The target is a transposase from Cytophagales, with this sequence: MKRRHWSADEKLSILSEAEKEGITATIRKHGIYSNTFYQWKEKYGTGGKEALSSKHYKVDPEVKRLQKENQQLKQLLAEKELALRIKEELLKKSTVRRQTGL

The starting design is a 92-residue minibinder: SNLMSRIFRRIFSRLSKEELIILLRRAQRGQDELLAGHNKEMKKLQNIEGDPPDEPSPEQREIADAGNAGILPIIEFFDSIILVAKDLIAEQ

The predicted pose of the binder on its target:
């Protein structure tokens, strides 16, 4: 089995494909392990395309901390809203079924 | 899968564009957190400190195959939600 080396452009193309086709389908198509794919995604998210070509690329620690805090705050807000909306929709379906099928 | 996508499309079709965007972001975040945790665990199991090797050992490959088998169905569940949400947003 030959060694597979991925260029930065190839990694970026695969990450972009996953946004359109889904991670699972992309990983299976290209024969990439899920942890390898995530490492590319993490590097790109913190340091852009330049980070994909560098084995030792590092992002300013304070920028990384601020991005993480911002992400966590947005995620908390979204979690509460999503949970309420899904629960509300499921309750609506249960109420309608009982009224029509009882 | 196609069945799961049809189910999510049916459930989510009543959501507004704003609600779909919230759903999309939450699903993407959850999938990303799942992948992050998986990557951390795989590094421990494979005794890797940096990037995964281009040519893994037979033992590292066996571990990676088992890891994929365990996590990919869960990742696919999130894929189905994410792709349906994107489609519905684009239709509005």
């Amino acid at each position: 089995m030959k060694r597979r080396h991925w260029s930065a452009d190839e990694k970026l193309s695969i990450l972009s494909e996953a946004e359109k086709e889904g991670i699972t389908a992309t990983i299976r198509k290209h024969g990439i392990y899920s942890n390898t794919f995530y490492q590319w995604k993490e590097k790109y998210g913190t340091g852009g395309k330049e980070a994909l070509s560098s084995k030792h690329y590092k992002v300013d620690p304070e920028v990384k901390r601020l991005q993480k805090e911002n992400q966590q705050l947005k995620q908390l807000l979204a979690e509460k809203e999503l949970a309420l909306r899904i629960k509300e929709e499921l309750l609506k379906k249960s109420t309608v079924r009982r009224q029509t099928g009882l | 899968s196609n069945l799961m996508s049809r189910i999510f499309r049916r459930i989510f079709s009543r959501l507004s564009k704003e609600e779909l965007i919230i759903l999309l972001r939450r699903a993407q975040r959850g999938q990303d957190e799942l992948l992050a945790g998986h990557n951390k665990e795989m590094k421990k199991l494979q005794n890797i400190e940096g990037d995964p090797p281009d040519e893994p050992s037979p033992e590292q490959r066996e571990i990676a195959d088992a890891g994929n088998a365990g996590i990919l169905p869960i990742i696919e569940f999130f894929d189905s939600i994410i792709l349906v949400a994107k489609d519905l947003i684009a239709e509005q």

All structures and binding effects here are computed predictions, not measurements.

What does R61M do in the binder's third helix? It is predicted to be tolerated, ranking about level with the starting design. Arg61 only grazes the target's Met1 and Tyr33, and methionine does the same. With so little contact either way, the positive charge here seems to matter little. The starting design remains the parent sequence, the best so far and the one on which a new mutant is built.

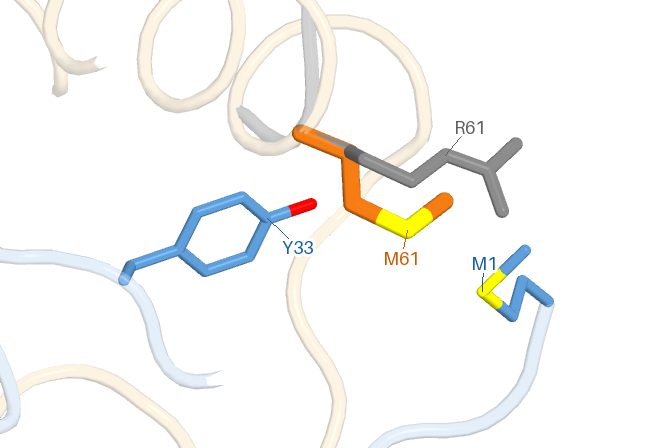
R61M near target Met1 and Tyr33, with the old binder laid onto the new pose, the old side chain in gray, the new one in orange and target residues in blue. Each close-up shows one of several predicted models, with close polar atoms joined by dashes; the text follows the consensus of the predictions, so the two can differ.

How does I75V, further along the same helix, fare? This mutant ranks better. Ile75 rests against the target's Ile23, and valine keeps that hydrophobic contact with one carbon fewer. Elsewhere, binder Asp54 loses its packing against target Arg3. The smaller branched side chain may fit more comfortably against Ile23, although the contacts alone do not explain the gain. I75V is carried forward into the parent sequence.

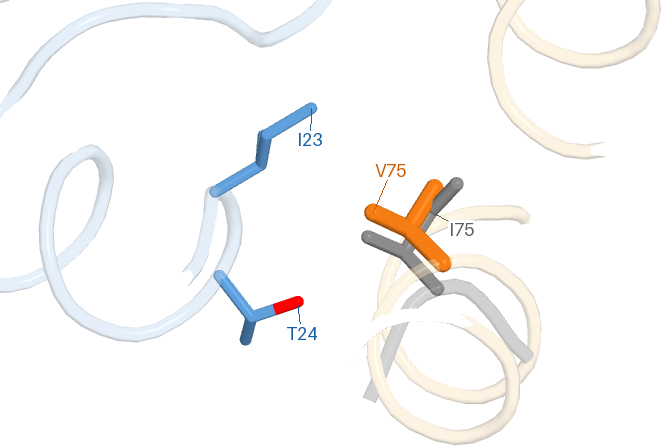
I75V beside target Ile23 and Thr24.

What happens with P52R, in the loop between the binder's second and third helices? The change is predicted to be damaging and is dropped. Pro52 lies against target Gln39, whereas arginine finds no lasting partner. The binder also shifts, and its Ile22, Arg26 and Arg29 lose their packing against target Ala78, Glu79 and Gln75, respectively. A long, charged side chain that fails to replace the loop's contact may thus unsettle distant parts of the interface.

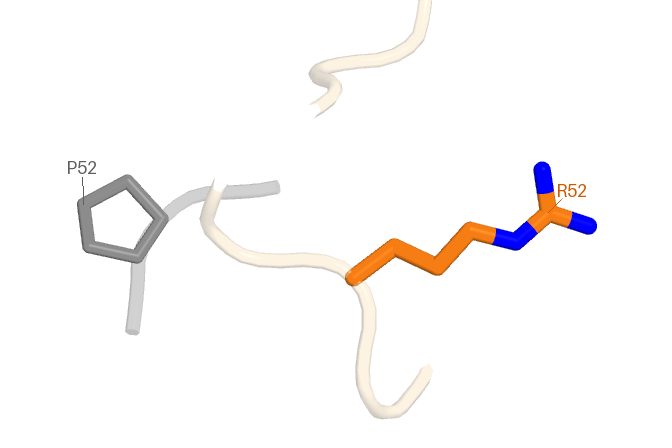
P52R, with the old binder laid onto the new pose and no target residue close enough to draw.

And L35Y, in the second helix? It ranks worse than the parent sequence, so leucine stays. Leu35 sits against target Tyr38, and tyrosine keeps that contact while also reaching target Ile23, Ser34 and Phe37. Meanwhile, binder Ile22 and Arg26 stop packing against target Ala78 and Glu79. One possibility is that the polar hydroxyl at the ring's tip is hard to accommodate in this largely hydrophobic patch. Touching more residues need not mean fitting better.

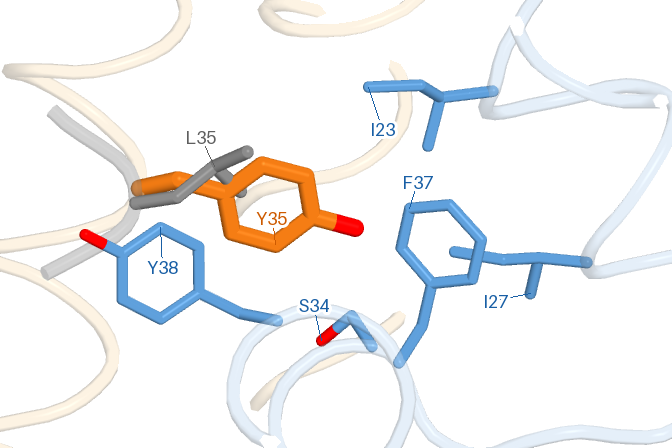
L35Y among target Ile23, Ile27, Ser34, Phe37 and Tyr38.

Back in the third helix, what does V75L do? It is predicted to be damaging, and valine is kept. Where Val75 nestles against target Ile23, leucine only skims Ile23, Thr24, Ile27 and Ser34. Other contacts rearrange: binder Asn39 replaces Asp51 as hydrogen-bond partner to target Gln39, binder Leu83 meets target Gly22, and binder Arg29 leaves target Gln75. Leucine branches further from the backbone than valine or isoleucine, so shape probably matters here along with size.

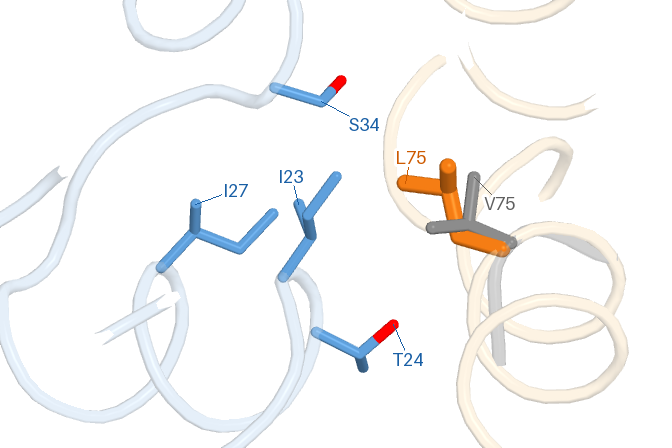
V75L near target Ile23, Thr24, Ile27 and Ser34, with the old binder overlaid on the new pose.

What about L72Q, one helical turn away? This mutant ranks far worse and is discarded. In the parent sequence, Leu72 makes a hydrophobic contact with target Ile27. With glutamine, the binder cannot be placed reliably on the target, so there are no new contacts to interpret. A plausible reading is that a polar amide is a poor partner for Ile27, since burying it costs hydrogen bonds to water that isoleucine's side chain cannot replace.

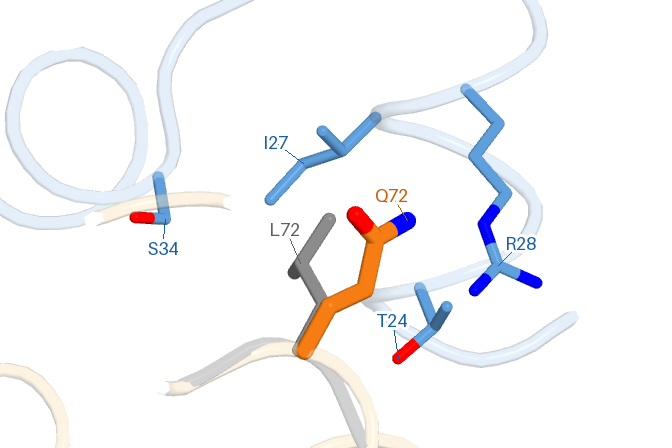
L72Q laid onto the earlier design's pose, near target Thr24, Ile27, Arg28 and Ser34.

How does the second helix respond to L23F? The ranking hardly moves, and the parent sequence stands. Binder Leu23 has no consistent contact with the target in this model, while phenylalanine reaches target Leu82. At the same time, the neighboring binder residue Ile22 loses its own contact with Leu82. One hydrophobic contact appears to have been traded for another.

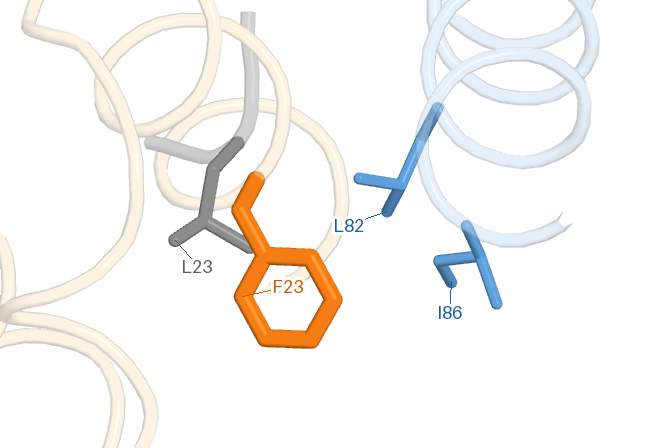
L23F beside target Leu82 and Ile86.

What comes of L35F, in the same helix? It is predicted to be tolerated, but offers no advantage and is not kept. Phenylalanine retains leucine's contact with target Tyr38 and adds target Ile23 and Ser34, while binder Pro52 picks up target Asn35. Tyrosine ranks worse at this position and differs only by a hydroxyl, which suggests that the difficulty lies in that group's polarity or extra length. The ring itself seems to fit.

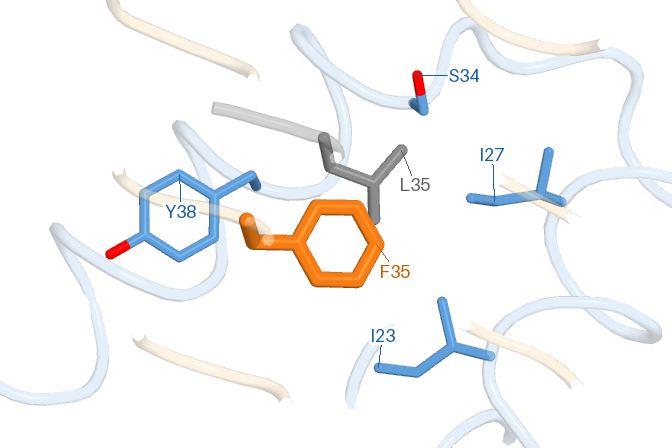
L35F among target Ile23, Ile27, Ser34 and Tyr38.

What is the effect of N68D, in the third helix? The change is predicted to be strongly advantageous. Asn68 lies against target Tyr33 and hydrogen-bonds to both the backbone and the side chain of target Ser34. Aspartate makes the very same contacts, so the explanation may lie in their strength. A charged carboxylate generally accepts hydrogen bonds from a backbone NH and a hydroxyl more strongly than a neutral amide does. Ser34 also sits at the start of a target helix, where negative charge tends to be favorable. N68D joins I75V in the parent sequence.

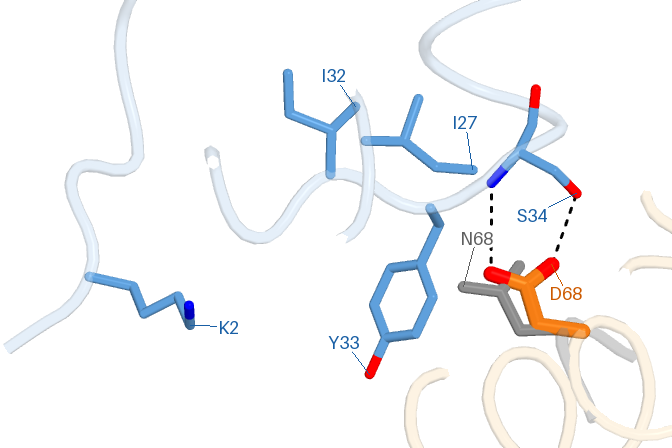
N68D with target Lys2, Ile27, Ile32, Tyr33 and Ser34.

Does D54H, in the loop before the third helix, alter the ranking? It comes out about even, and aspartate stays. Asp54 both touches and hydrogen-bonds to target His5, whereas histidine merely brushes target Arg3, Arg4 and His5. Binder Asp51 gains packing against target Gln39. Either that compensates, or the bond to the loop near the target's N-terminus contributes little.

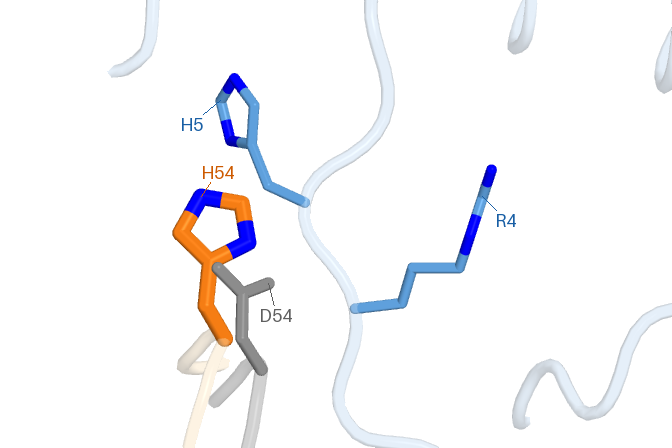
D54H near target Arg4 and His5.

What if E76D shortens an acidic side chain in the third helix? The predicted effect is neutral, leaving the parent sequence as it is. Glu76 packs against target Thr24, hydrogen-bonds to it through the binder backbone, and forms a salt bridge with target Arg28. Aspartate preserves both Thr24 contacts but loses the bridge, presumably for lack of reach. That ion pair appears to be dispensable.

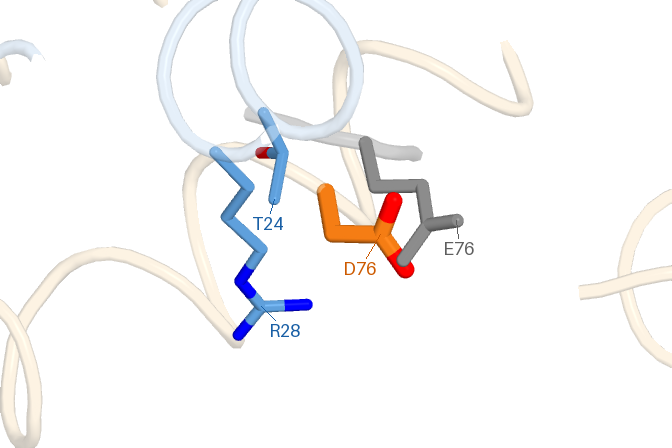
E76D beside target Thr24 and Arg28.

How does L15A, in the loop after the first helix, compare? It ranks alongside the parent sequence and is not adopted. Leu15 makes only glancing contact with target Arg85, and alanine has no stable contact at all. Although the binder's pose shifts, the leucine side chain seems to add little to predicted binding.

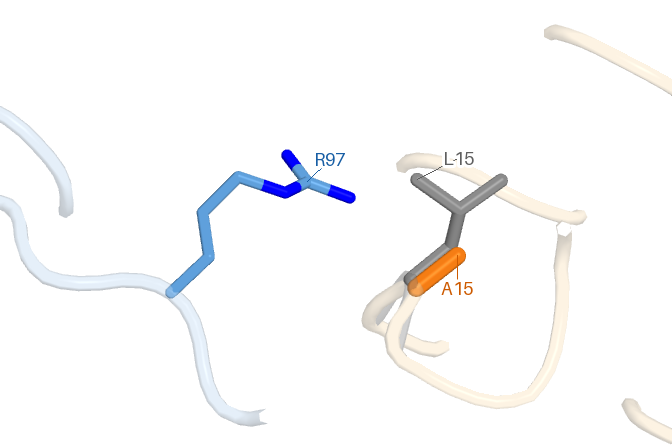
L15A near target Arg97, with the old binder overlaid on the new pose.

What follows when R26F swaps a charge for an aromatic ring in the second helix? The change is predicted to be tolerated, and the parent sequence is unchanged. Arg26 forms a salt bridge with target Glu79 and leans on target Leu82, while phenylalanine holds on to neither. The contacts do not show why this costs so little, though salt bridges exposed to water often bring only a small net benefit.

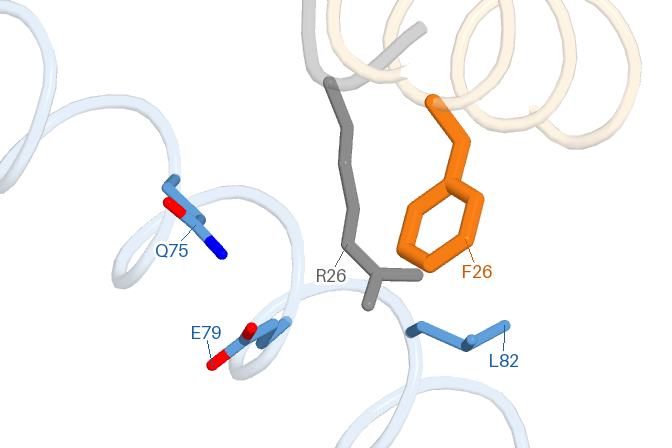
R26F near target Gln75, Glu79 and Leu82.

Where does A36Y, also in the second helix, rank? About level with the parent sequence, so alanine remains. Ala36 touches target Tyr38, and the much larger tyrosine touches the same residue without finding another partner. There seems to be room for bulk here, but no evident reward for it.

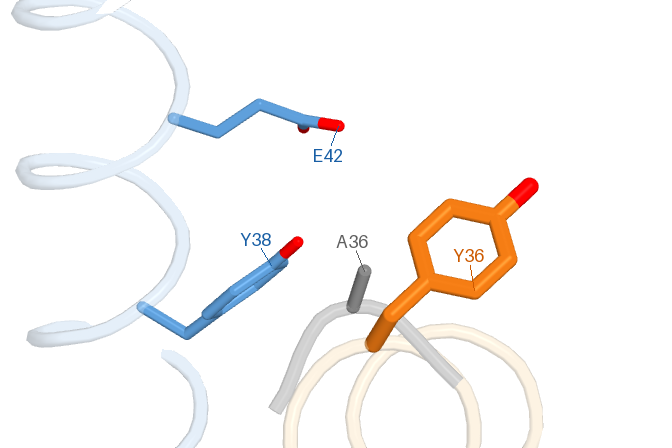
A36Y beside target Tyr38 and Glu42.

What does P52Y do to the loop between the second and third helices? It is predicted to be tolerated, though it is not carried forward. In the current parent sequence, Pro52 contacts target Asn35, Thr36 and Gln39. Tyrosine lies against target Tyr33, Asn35 and Thr36, and its backbone hydrogen-bonds to Gln39. Binder Asp51 gains packing against Gln39 too, while binder His38 loses its hydrogen bond to target Ser34. Set beside P52R, this suggests that proline is replaceable if its substitute keeps the loop on the target.

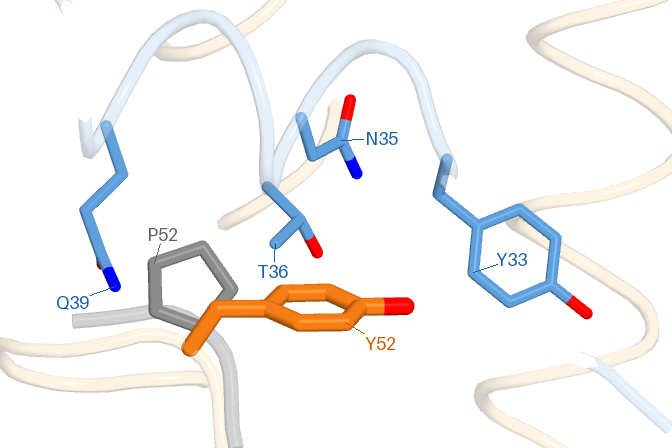
P52Y with target Tyr33, Asn35, Thr36 and Gln39, the old binder laid onto the new pose.

And E55D, in the same loop? The mutant ranks neither better nor worse, and glutamate is retained. Glu55 rests against target Arg4, a contact the shorter aspartate gives up. Elsewhere, binder Glu19 comes to touch target Leu82. As with D54H, loosening a contact near the target's N-terminus appears to have little consequence.

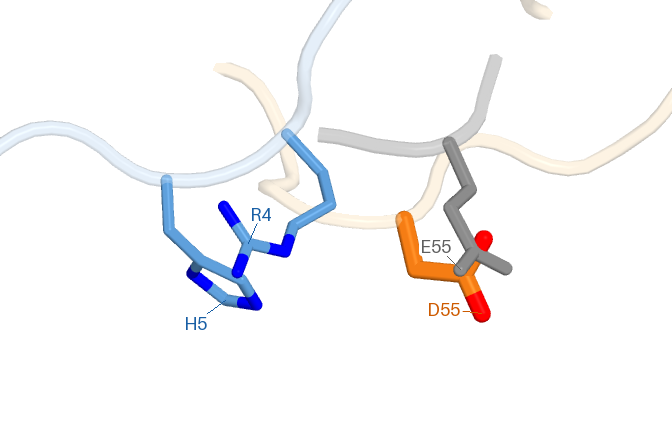
E55D near target Arg4 and His5.

How does R25V fare in the second helix? It is predicted to be neutral, so the parent sequence keeps arginine. Arg25 scarcely reaches target Gln75, while valine settles against it. A small nonpolar contact with a polar residue probably buries too little hydrophobic surface to matter.

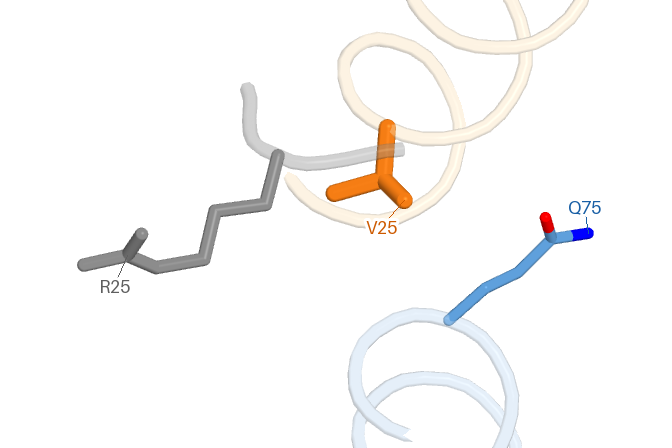
R25V beside target Gln75.

What happens when E76S removes a negative charge from the third helix? This change is predicted to be tolerated, without displacing the parent sequence. Serine keeps the packing and the backbone hydrogen bond to target Thr24 but loses glutamate's salt bridge to target Arg28. Binder Ile22 also gains a contact with target Glu79. Glutamate, aspartate and serine all rank alike here, perhaps because the hydrogen bond comes from the backbone they share.

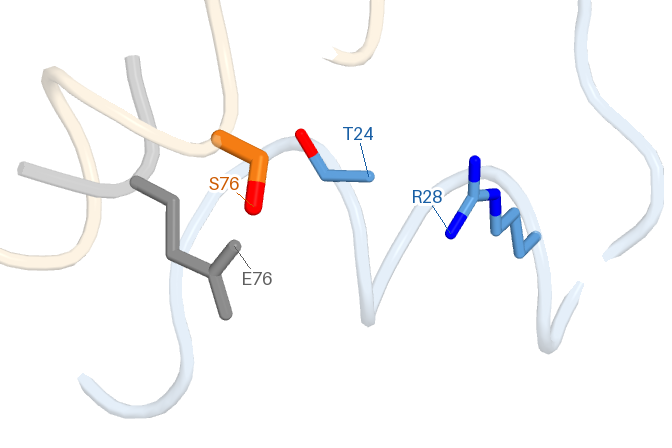
E76S beside target Thr24 and Arg28.

The best design overall carries I75V and N68D, ranks far better than the start, and has a confidently predicted interface. Its sequence is: SNLMSRIFRRIFSRLSKEELIILLRRAQRGQDELLAGHNKEMKKLQNIEGDPPDEPSPEQREIADAGDAGILPIVEFFDSIILVAKDLIAEQ

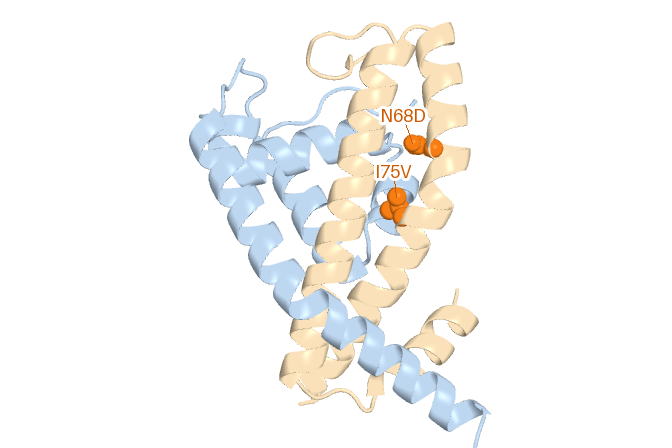
The whole final complex, with the target in pale blue, the binder in pale orange and the side chains changed by I75V and N68D as orange spheres.

So what does this target want from a binder? The predictions chiefly favor a close match between the binder's third helix and the target surface running from Ile23 to Ser34. At binder position 68, they prefer aspartate to asparagine as the hydrogen-bond acceptor for target Ser34. At position 72, they favor hydrophobic leucine against target Ile27, and at position 75, compact valine over isoleucine or leucine against target Ile23. The same helix supplies hydrogen bonds from Asp65 to target Tyr33 and from Asp79 to target Ile23 and Thr24, plus a salt bridge from Lys86 to target Glu19, although no mutant tests these.

Outside that helix, the predictions favor a nonpolar leucine or phenylalanine at binder position 35, facing target Tyr38, and a residue at position 52 that stays against the target, as proline and tyrosine do. They are largely indifferent to the single changes tried at binder positions 15, 23, 25, 26, 36, 54, 55, 61 and 76, even those that remove a salt bridge. The choices they argue against are arginine at 52, tyrosine at 35, leucine at 75 and, above all, polar glutamine in place of Leu72.